Designing a minibinder against a TY-Chap N-terminal domain

The target was a TY-Chap N-terminal domain-containing protein.

Target sequence: MQQQEHTAAVIARALDKLISEGTDGSYLIVAIDEVYFQFLSIGDLQQRWLYCEAVSNEFLPEGQKLEPEQITALTLLGFVETVETPNYSCDFNISDSAVLADIGRMTLQVFATIYLCPSDSEVDIDLHIEESPPELRLDD

Starting binder sequence: PPSERAYGSPATRARVRYPAQIRILNKRLRRRRGRPLSEAEREALLDLVERGDYAAFARLAERLRRQ

Modelled complex:
Amino acid sequence: MQQQEHTAAVIARALDKLISEGTDGSYLIVAIDEVYFQFLSIGDLQQRWLYCEAVSNEFLPEGQKLEPEQITALTLLGFVETVETPNYSCDFNISDSAVLADIGRMTLQVFATIYLCPSDSEVDIDLHIEESPPELRLDD
Amino acid sequence: PPSERAYGSPATRARVRYPAQIRILNKRLRRRRGRPLSEAEREALLDLVERGDYAAFARLAERLRRQ
């Protein structure tokens, strides 16, 4: 019970760092084995968004593939399947820091209730902050 | 959607996406065979991502996972 609260708080802090410090090429990966979310900080001048990918059957091992009912549950949370990405994706508008805590709790709930990861699973949290985005180089 | 406007070109989006799949595959290979992707394996996967051939990427990744 309290371990999940602590993990959700760690995710929220990592998301806050991604938004505040991240540039193009920066990401946060939250994973249990082959099941993952990848977050990117996106947005325009005045508004921050997080782009989130949740792993799809394209990349899941055969014994872990989602059933149609599980895919429907992802869709109800706002995740979409498009021909442009092999994963499910969702955009989150970051209006305040409370949204980040909600996202942290949501990822843990999705691991448990949609991907059916065991409750004692180790959550791997990997934040990468890119300091020199490739598109800013003068070699193009 | 905002992700399309805020996300840059299709090539840029592809480059940002592939780190998760490669990191996760490396972890699995370290556990299973004691070492991560070889340079040749990694280059093959990256070439597929840069071309946007995600179906071929997924098939190669699945084949590597079974080793």

All structures and binding outcomes here were estimated by computation, and none has been measured.

In the first trial, the binder substitution K27→F was predicted to weaken binding. It replaced a positive charge in helix 2 with an aromatic ring. Neither version could be placed reliably on the target, so no contact explained the loss. The starting design remained the incumbent, the best design so far.

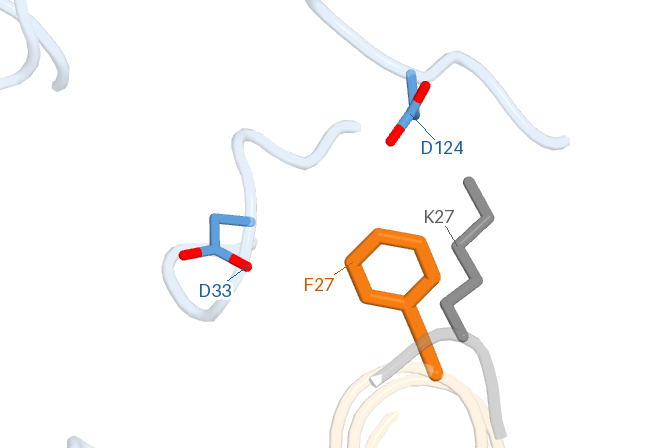
K27→F near target D33 and D124, with the old side chain gray, the new one orange and target residues blue. In every panel, a dashed line is a polar contact in that particular model; the text goes by what most predictions agree on, which may be fewer bonds.

The predicted consequence of R65→E, a charge reversal in helix 4, was essentially preserved binding. The binding position stayed uncertain, and the substitution was not kept.

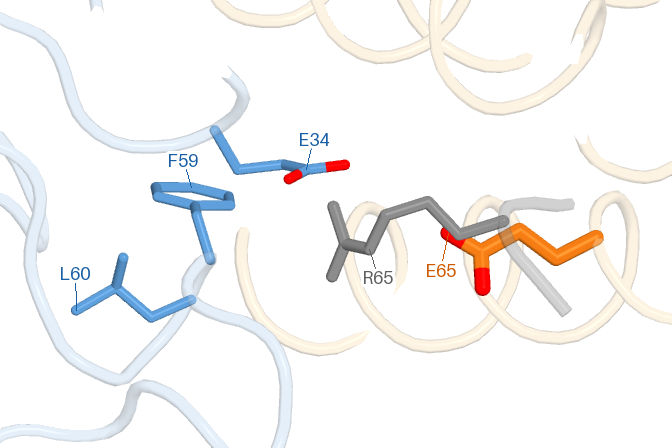
R65→E with target E34, F59 and L60.

Together, A6→D, Y7→L, R23→E and A58→D were expected to leave affinity about the same. They added negative charge to helices 1, 2 and 4 without producing a dependable complex, and the incumbent stood.

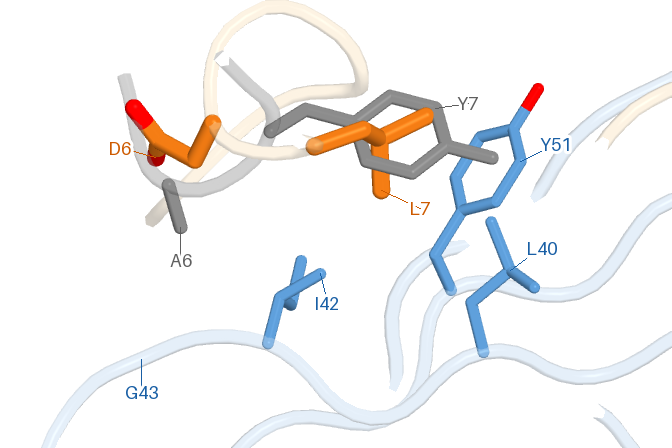
A6→D and Y7→L with target L40, I42 and Y51.

The predicted effect of A20→L with R28→E was weaker binding. Helix 2 gained bulk at one site and reversed its charge at another, but without a trustworthy model neither could be blamed. Both were dropped.

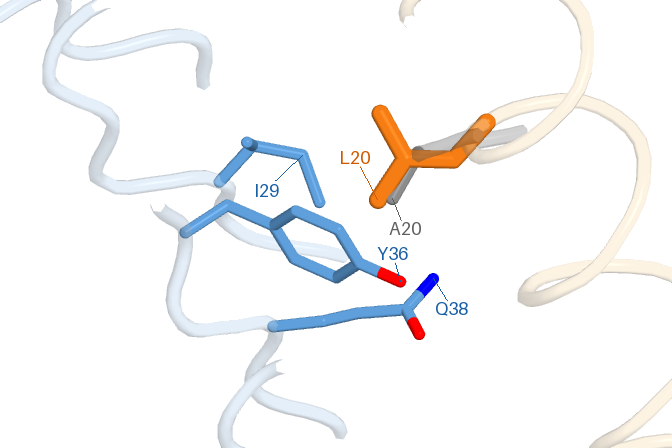
A20→L with target I29, Y36 and Q38.

T12→D, R23→F, I24→M and K27→Y were predicted to weaken binding and were discarded. Once again an aromatic ring at position 27 accompanied a loss, although the other helix 2 changes and the unresolved interface left the cause open.

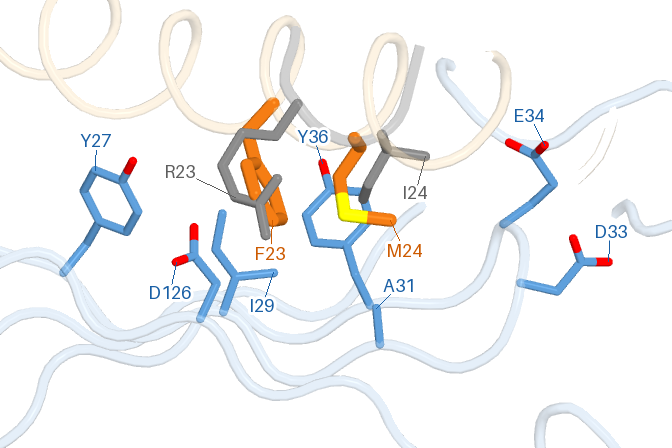
R23→F and I24→M with target Y27, I29, E34 and Y36.

Retesting only A6→D and Y7→L gave roughly preserved binding in the calculation. This helix 1 pair did not settle the binder onto the target, and it was set aside.

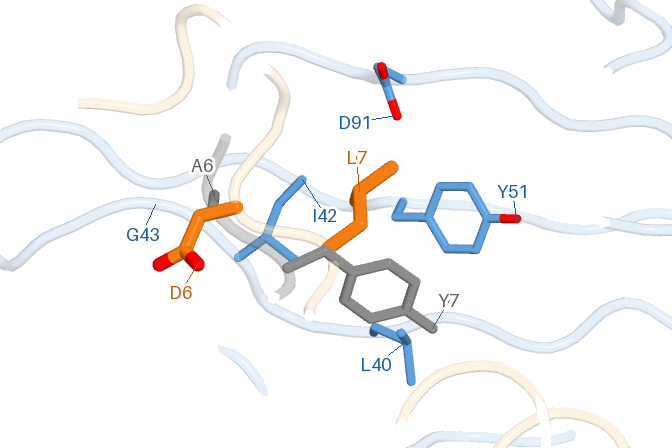
A6→D and Y7→L with target I42, Y51 and D91.

Y7→L, R13→Y, R17→A and R23→K were expected to raise affinity. A credible complex appeared for the first time. Binder L7 lay against target Y51, while binder Y13 met Y51, E53 and T85 and hydrogen-bonded to E53. Binder A17 grazed target Q38, and binder K23 rested on target I29 and D126. Lysine suits such a site, with a hydrocarbon stem for isoleucine and a positive tip for acidic neighbors. No single substitution could take the credit, and all four entered the new incumbent.

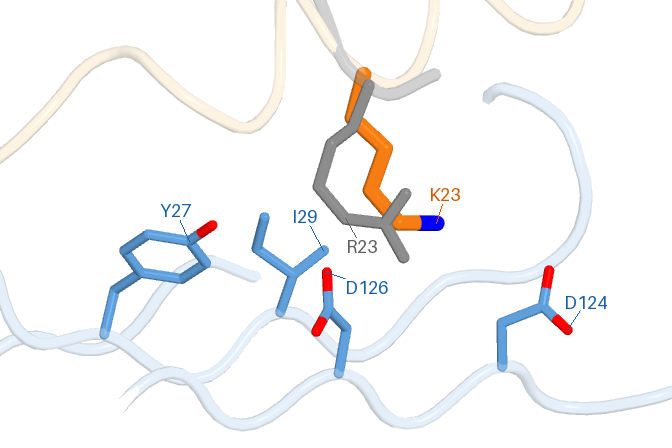
R23→K with target Y27, I29, D124 and D126.

The predicted effect of P19→L was much stronger binding. Binder P19 had touched target Y27, yet L19 made no lasting target contact. Instead the binder shifted, bringing its P10 and Y13 against target E84 and forming a backbone hydrogen bond between its A14 and E84. Binder Y13 lost its bond to E53, and binder A20 lost its hold on target I29 and Q38. Proline lacks the backbone NH that helices use for hydrogen bonding, so leucine may have let helix 2 take a better shape, perhaps also packing within the binder. L19 was carried forward.

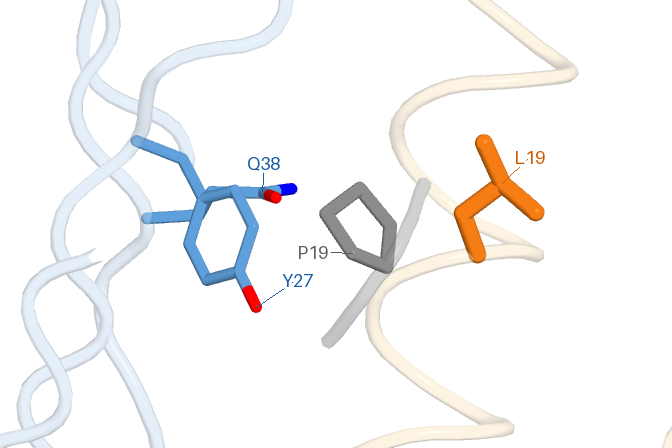
P19→L with target Y27 and Q38.

P1→R, A14→D, K23→G and L48→A were predicted to weaken binding greatly, and the binder no longer had a reliable placement. Binder P1 had only brushed the target and L48 had no persistent contact, but A14 had bonded to target E84 and K23 had covered target Y27 and I29. Aspartate might repel E84, while glycine removes packing and destabilizes helices. The causes could not be separated, and the incumbent stayed.

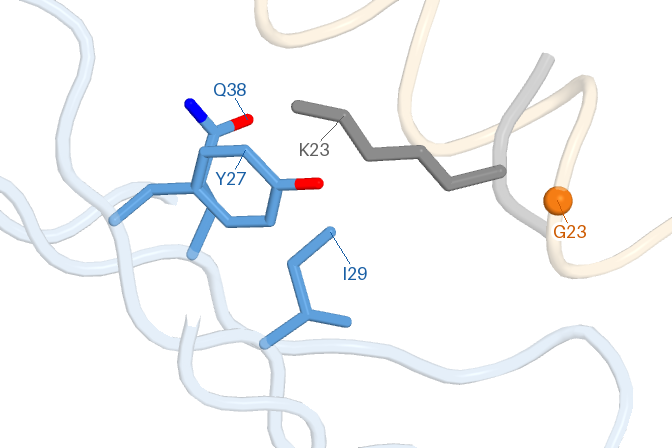
K23→G with target Y27, I29 and Q38.

The computed consequence of Y13→N, I24→V, K27→R and R28→W was weakened binding. Binder Y13 had spanned target Y51, E84 and T85, whereas N13 only skimmed E84. V24 kept the contacts with target E34 and Y36, and position 27 moved from target D124 to a salt bridge with D126. W28 lay against target D33 and E34 but gave up arginine's salt bridge to E34. Binder R31 switched from target D33 to E122, and binder R32 took over D33. The new ion pairs apparently did not repay the losses, and the set was rejected.

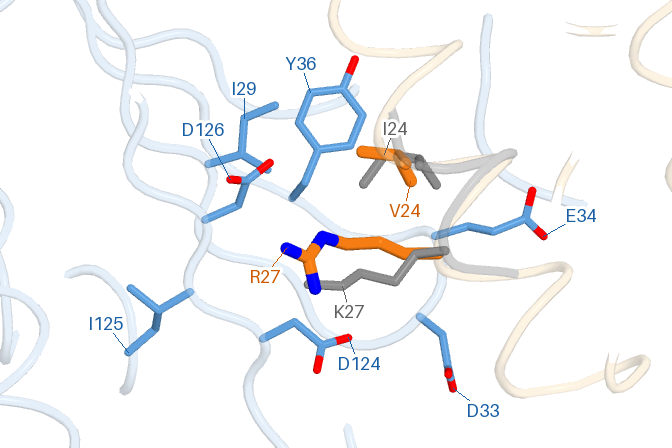
I24→V and K27→R with target E34, Y36, D124 and D126.

Y18→M alone was expected to lower affinity sharply. Binder Y18 had leaned on target F59, and with methionine the whole complex became uncertain. A flexible hydrophobic chain probably could not replace a flat ring against this loop phenylalanine. Y18 was retained.

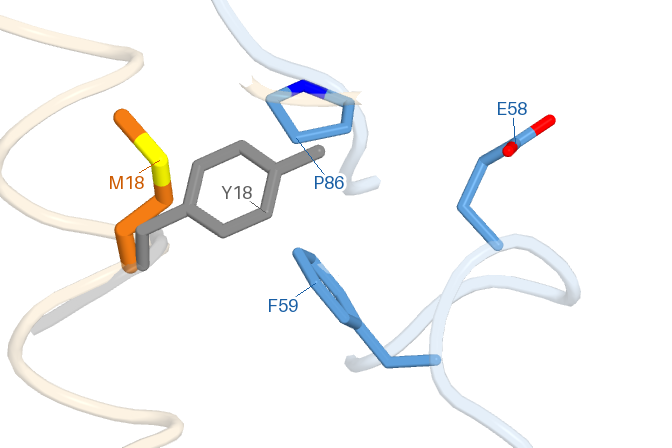
Y18→M with target E58, F59 and P86.

The expected effect of Y13→R with A14→Q was stronger binding. R13, the starting residue restored, kept contact with target E84 and T85 but left Y51. Q14 lightly touched target E84 and P86, without alanine's backbone bond. The contacts did not obviously explain the gain, though a positive charge near E84 may have helped. The pair joined the incumbent.

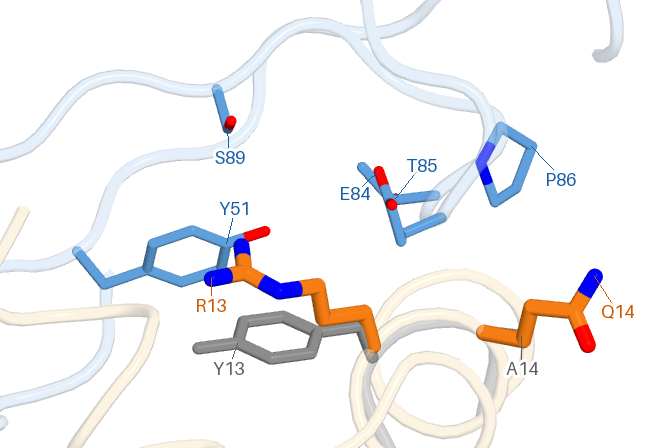
Y13→R and A14→Q with target Y51, E84, T85 and P86.

A17→L, Y18→G, Q21→I and R31→Y were predicted to weaken binding severely. Position 17 traded target P86 for F59 and T85, while G18 lost F59. I21 still met target F59 and Y36 but could not make glutamine's hydrogen bond to Y36, and Y31 lost the salt bridge to target D33. The binder shifted, and its new contacts with target Y27, I29 and L40 apparently did not compensate. Nothing was kept.

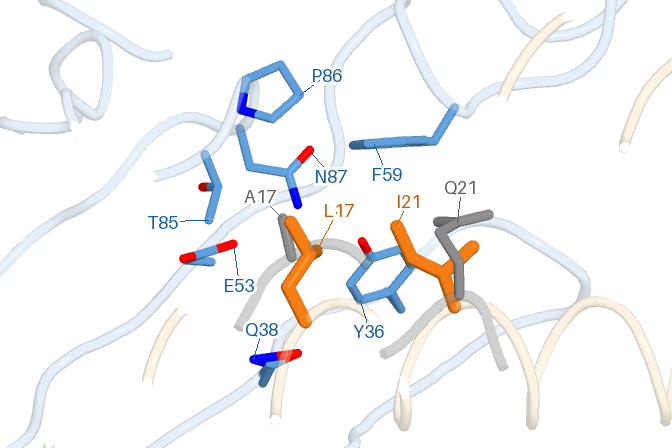
A17→L and Q21→I with target Y36, F59, T85 and P86.

The modelled consequence of L7→V, I24→E, K27→P and R65→W was greatly weakened binding, with no dependable complex. In the incumbent, L7 met target Y51, I24 met E34 and Y36, K27 formed a salt bridge with D126, and R65 just reached E34. Glutamate beside target E34 and proline within helix 2 were both plausible culprits. The set was discarded.

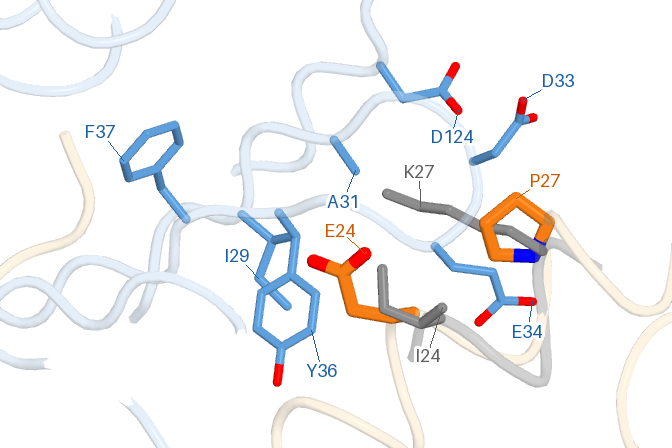
I24→E and K27→P, laid onto the earlier design's pose, with target E34, Y36 and D124.

L19→K was expected to lower affinity substantially, although neither residue held a lasting target contact. The binder moved: its L7 reached target T23, D24 and S41, while its P2 and S3 lost target D91. Lysine is comfortable in helices, so merely avoiding proline seemed insufficient. Leucine's hydrophobic bulk may have supported the binder's own shape, and L19 stayed.

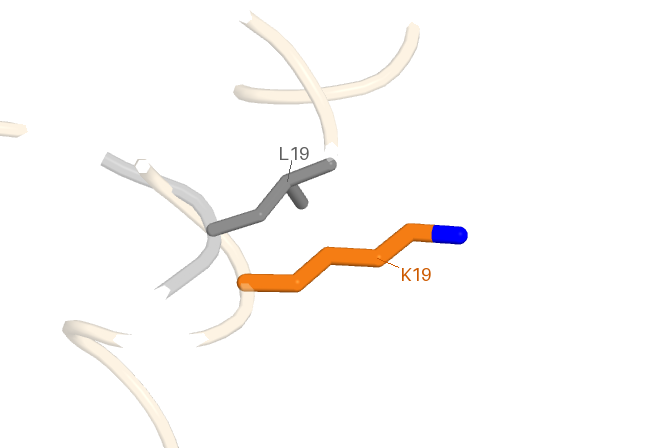
L19→K, with no target residue close enough to be drawn.

The computed effect of A17→K, Y18→H, K27→R and R28→I was much weaker binding, and the model lost its defined placement. The original residues had engaged target P86, F59, the D124 and D126 pair, and E34, respectively. Losing Y18 could have sufficed, given the methionine result, but histidine was not tested alone. The incumbent held.

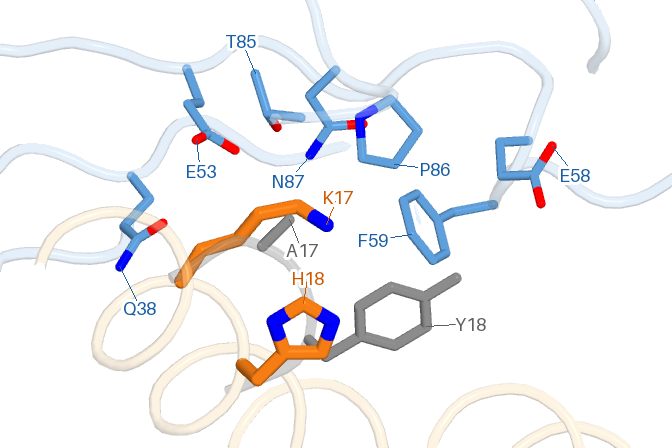
A17→K and Y18→H with target E58, F59, T85 and P86.

P2→S with K23→G was predicted to weaken binding greatly. Position 2 let go of target W49 and D91, and position 23 of target Y27 and I29. The binder slid, its helix 1 reaching target D24 while its S3 lost target Y51 and the hydrogen bonds to D91. Both trials containing G23 fared poorly, though neither isolated it. The pair was rejected.

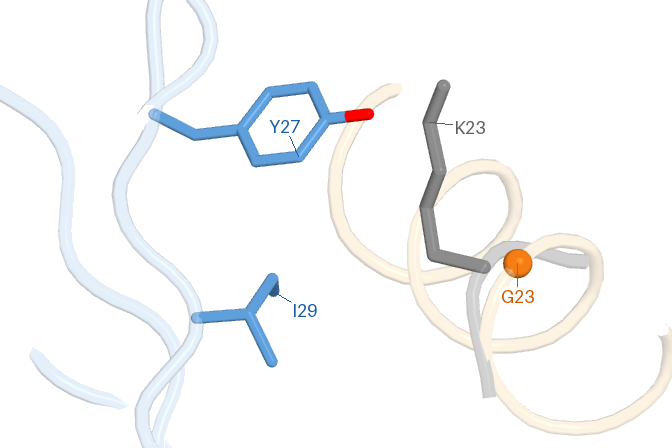
K23→G with target Y27 and I29.

The best design overall was therefore the incumbent formed by Y13→R and A14→Q. It differed from the start by Y7→L, A14→Q, R17→A, P19→L and R23→K, had a confidently modelled interface, and was predicted to bind far more strongly.

Final binder sequence: PPSERALGSPATRQRVAYLAQIKILNKRLRRRRGRPLSEAEREALLDLVERGDYAAFARLAERLRRQ

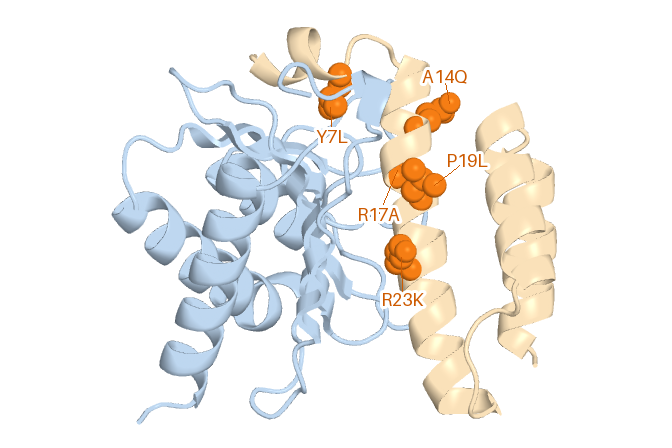
The final complex, with the target pale blue, the binder pale orange and side chains that differ from the start as orange spheres.

The predictions favored a binder whose helix 2 lay across the target's strands and neighboring loops. Single substitutions gave the clearest lessons: tyrosine at binder position 18 against target F59, and leucine at position 19, apparently acting indirectly.

The remaining preferences rested on contacts and combined substitutions. In helix 1, they favored nonpolar P2, A6 and L7 against target W49, I42 and Y51, with S3 hydrogen-bonding to target D91. In helix 2, they favored R13 by target E84, V16 against L40, small A17 and A20 against P86 and Y36, and polar Q21 bonding to Y36. Further along, binder K23 covered target Y27 and I29, hydrophobic I24 met E34 and Y36, and positive K27, R28 and R31 paired with target D126, E34 and D33.

The predictions disfavored replacing binder Y18 or putting proline or lysine at position 19. More tentatively, they argued against glycine at 23, acidic residues at 14 and 24, and giving up the positive charges that faced the target's acidic residues.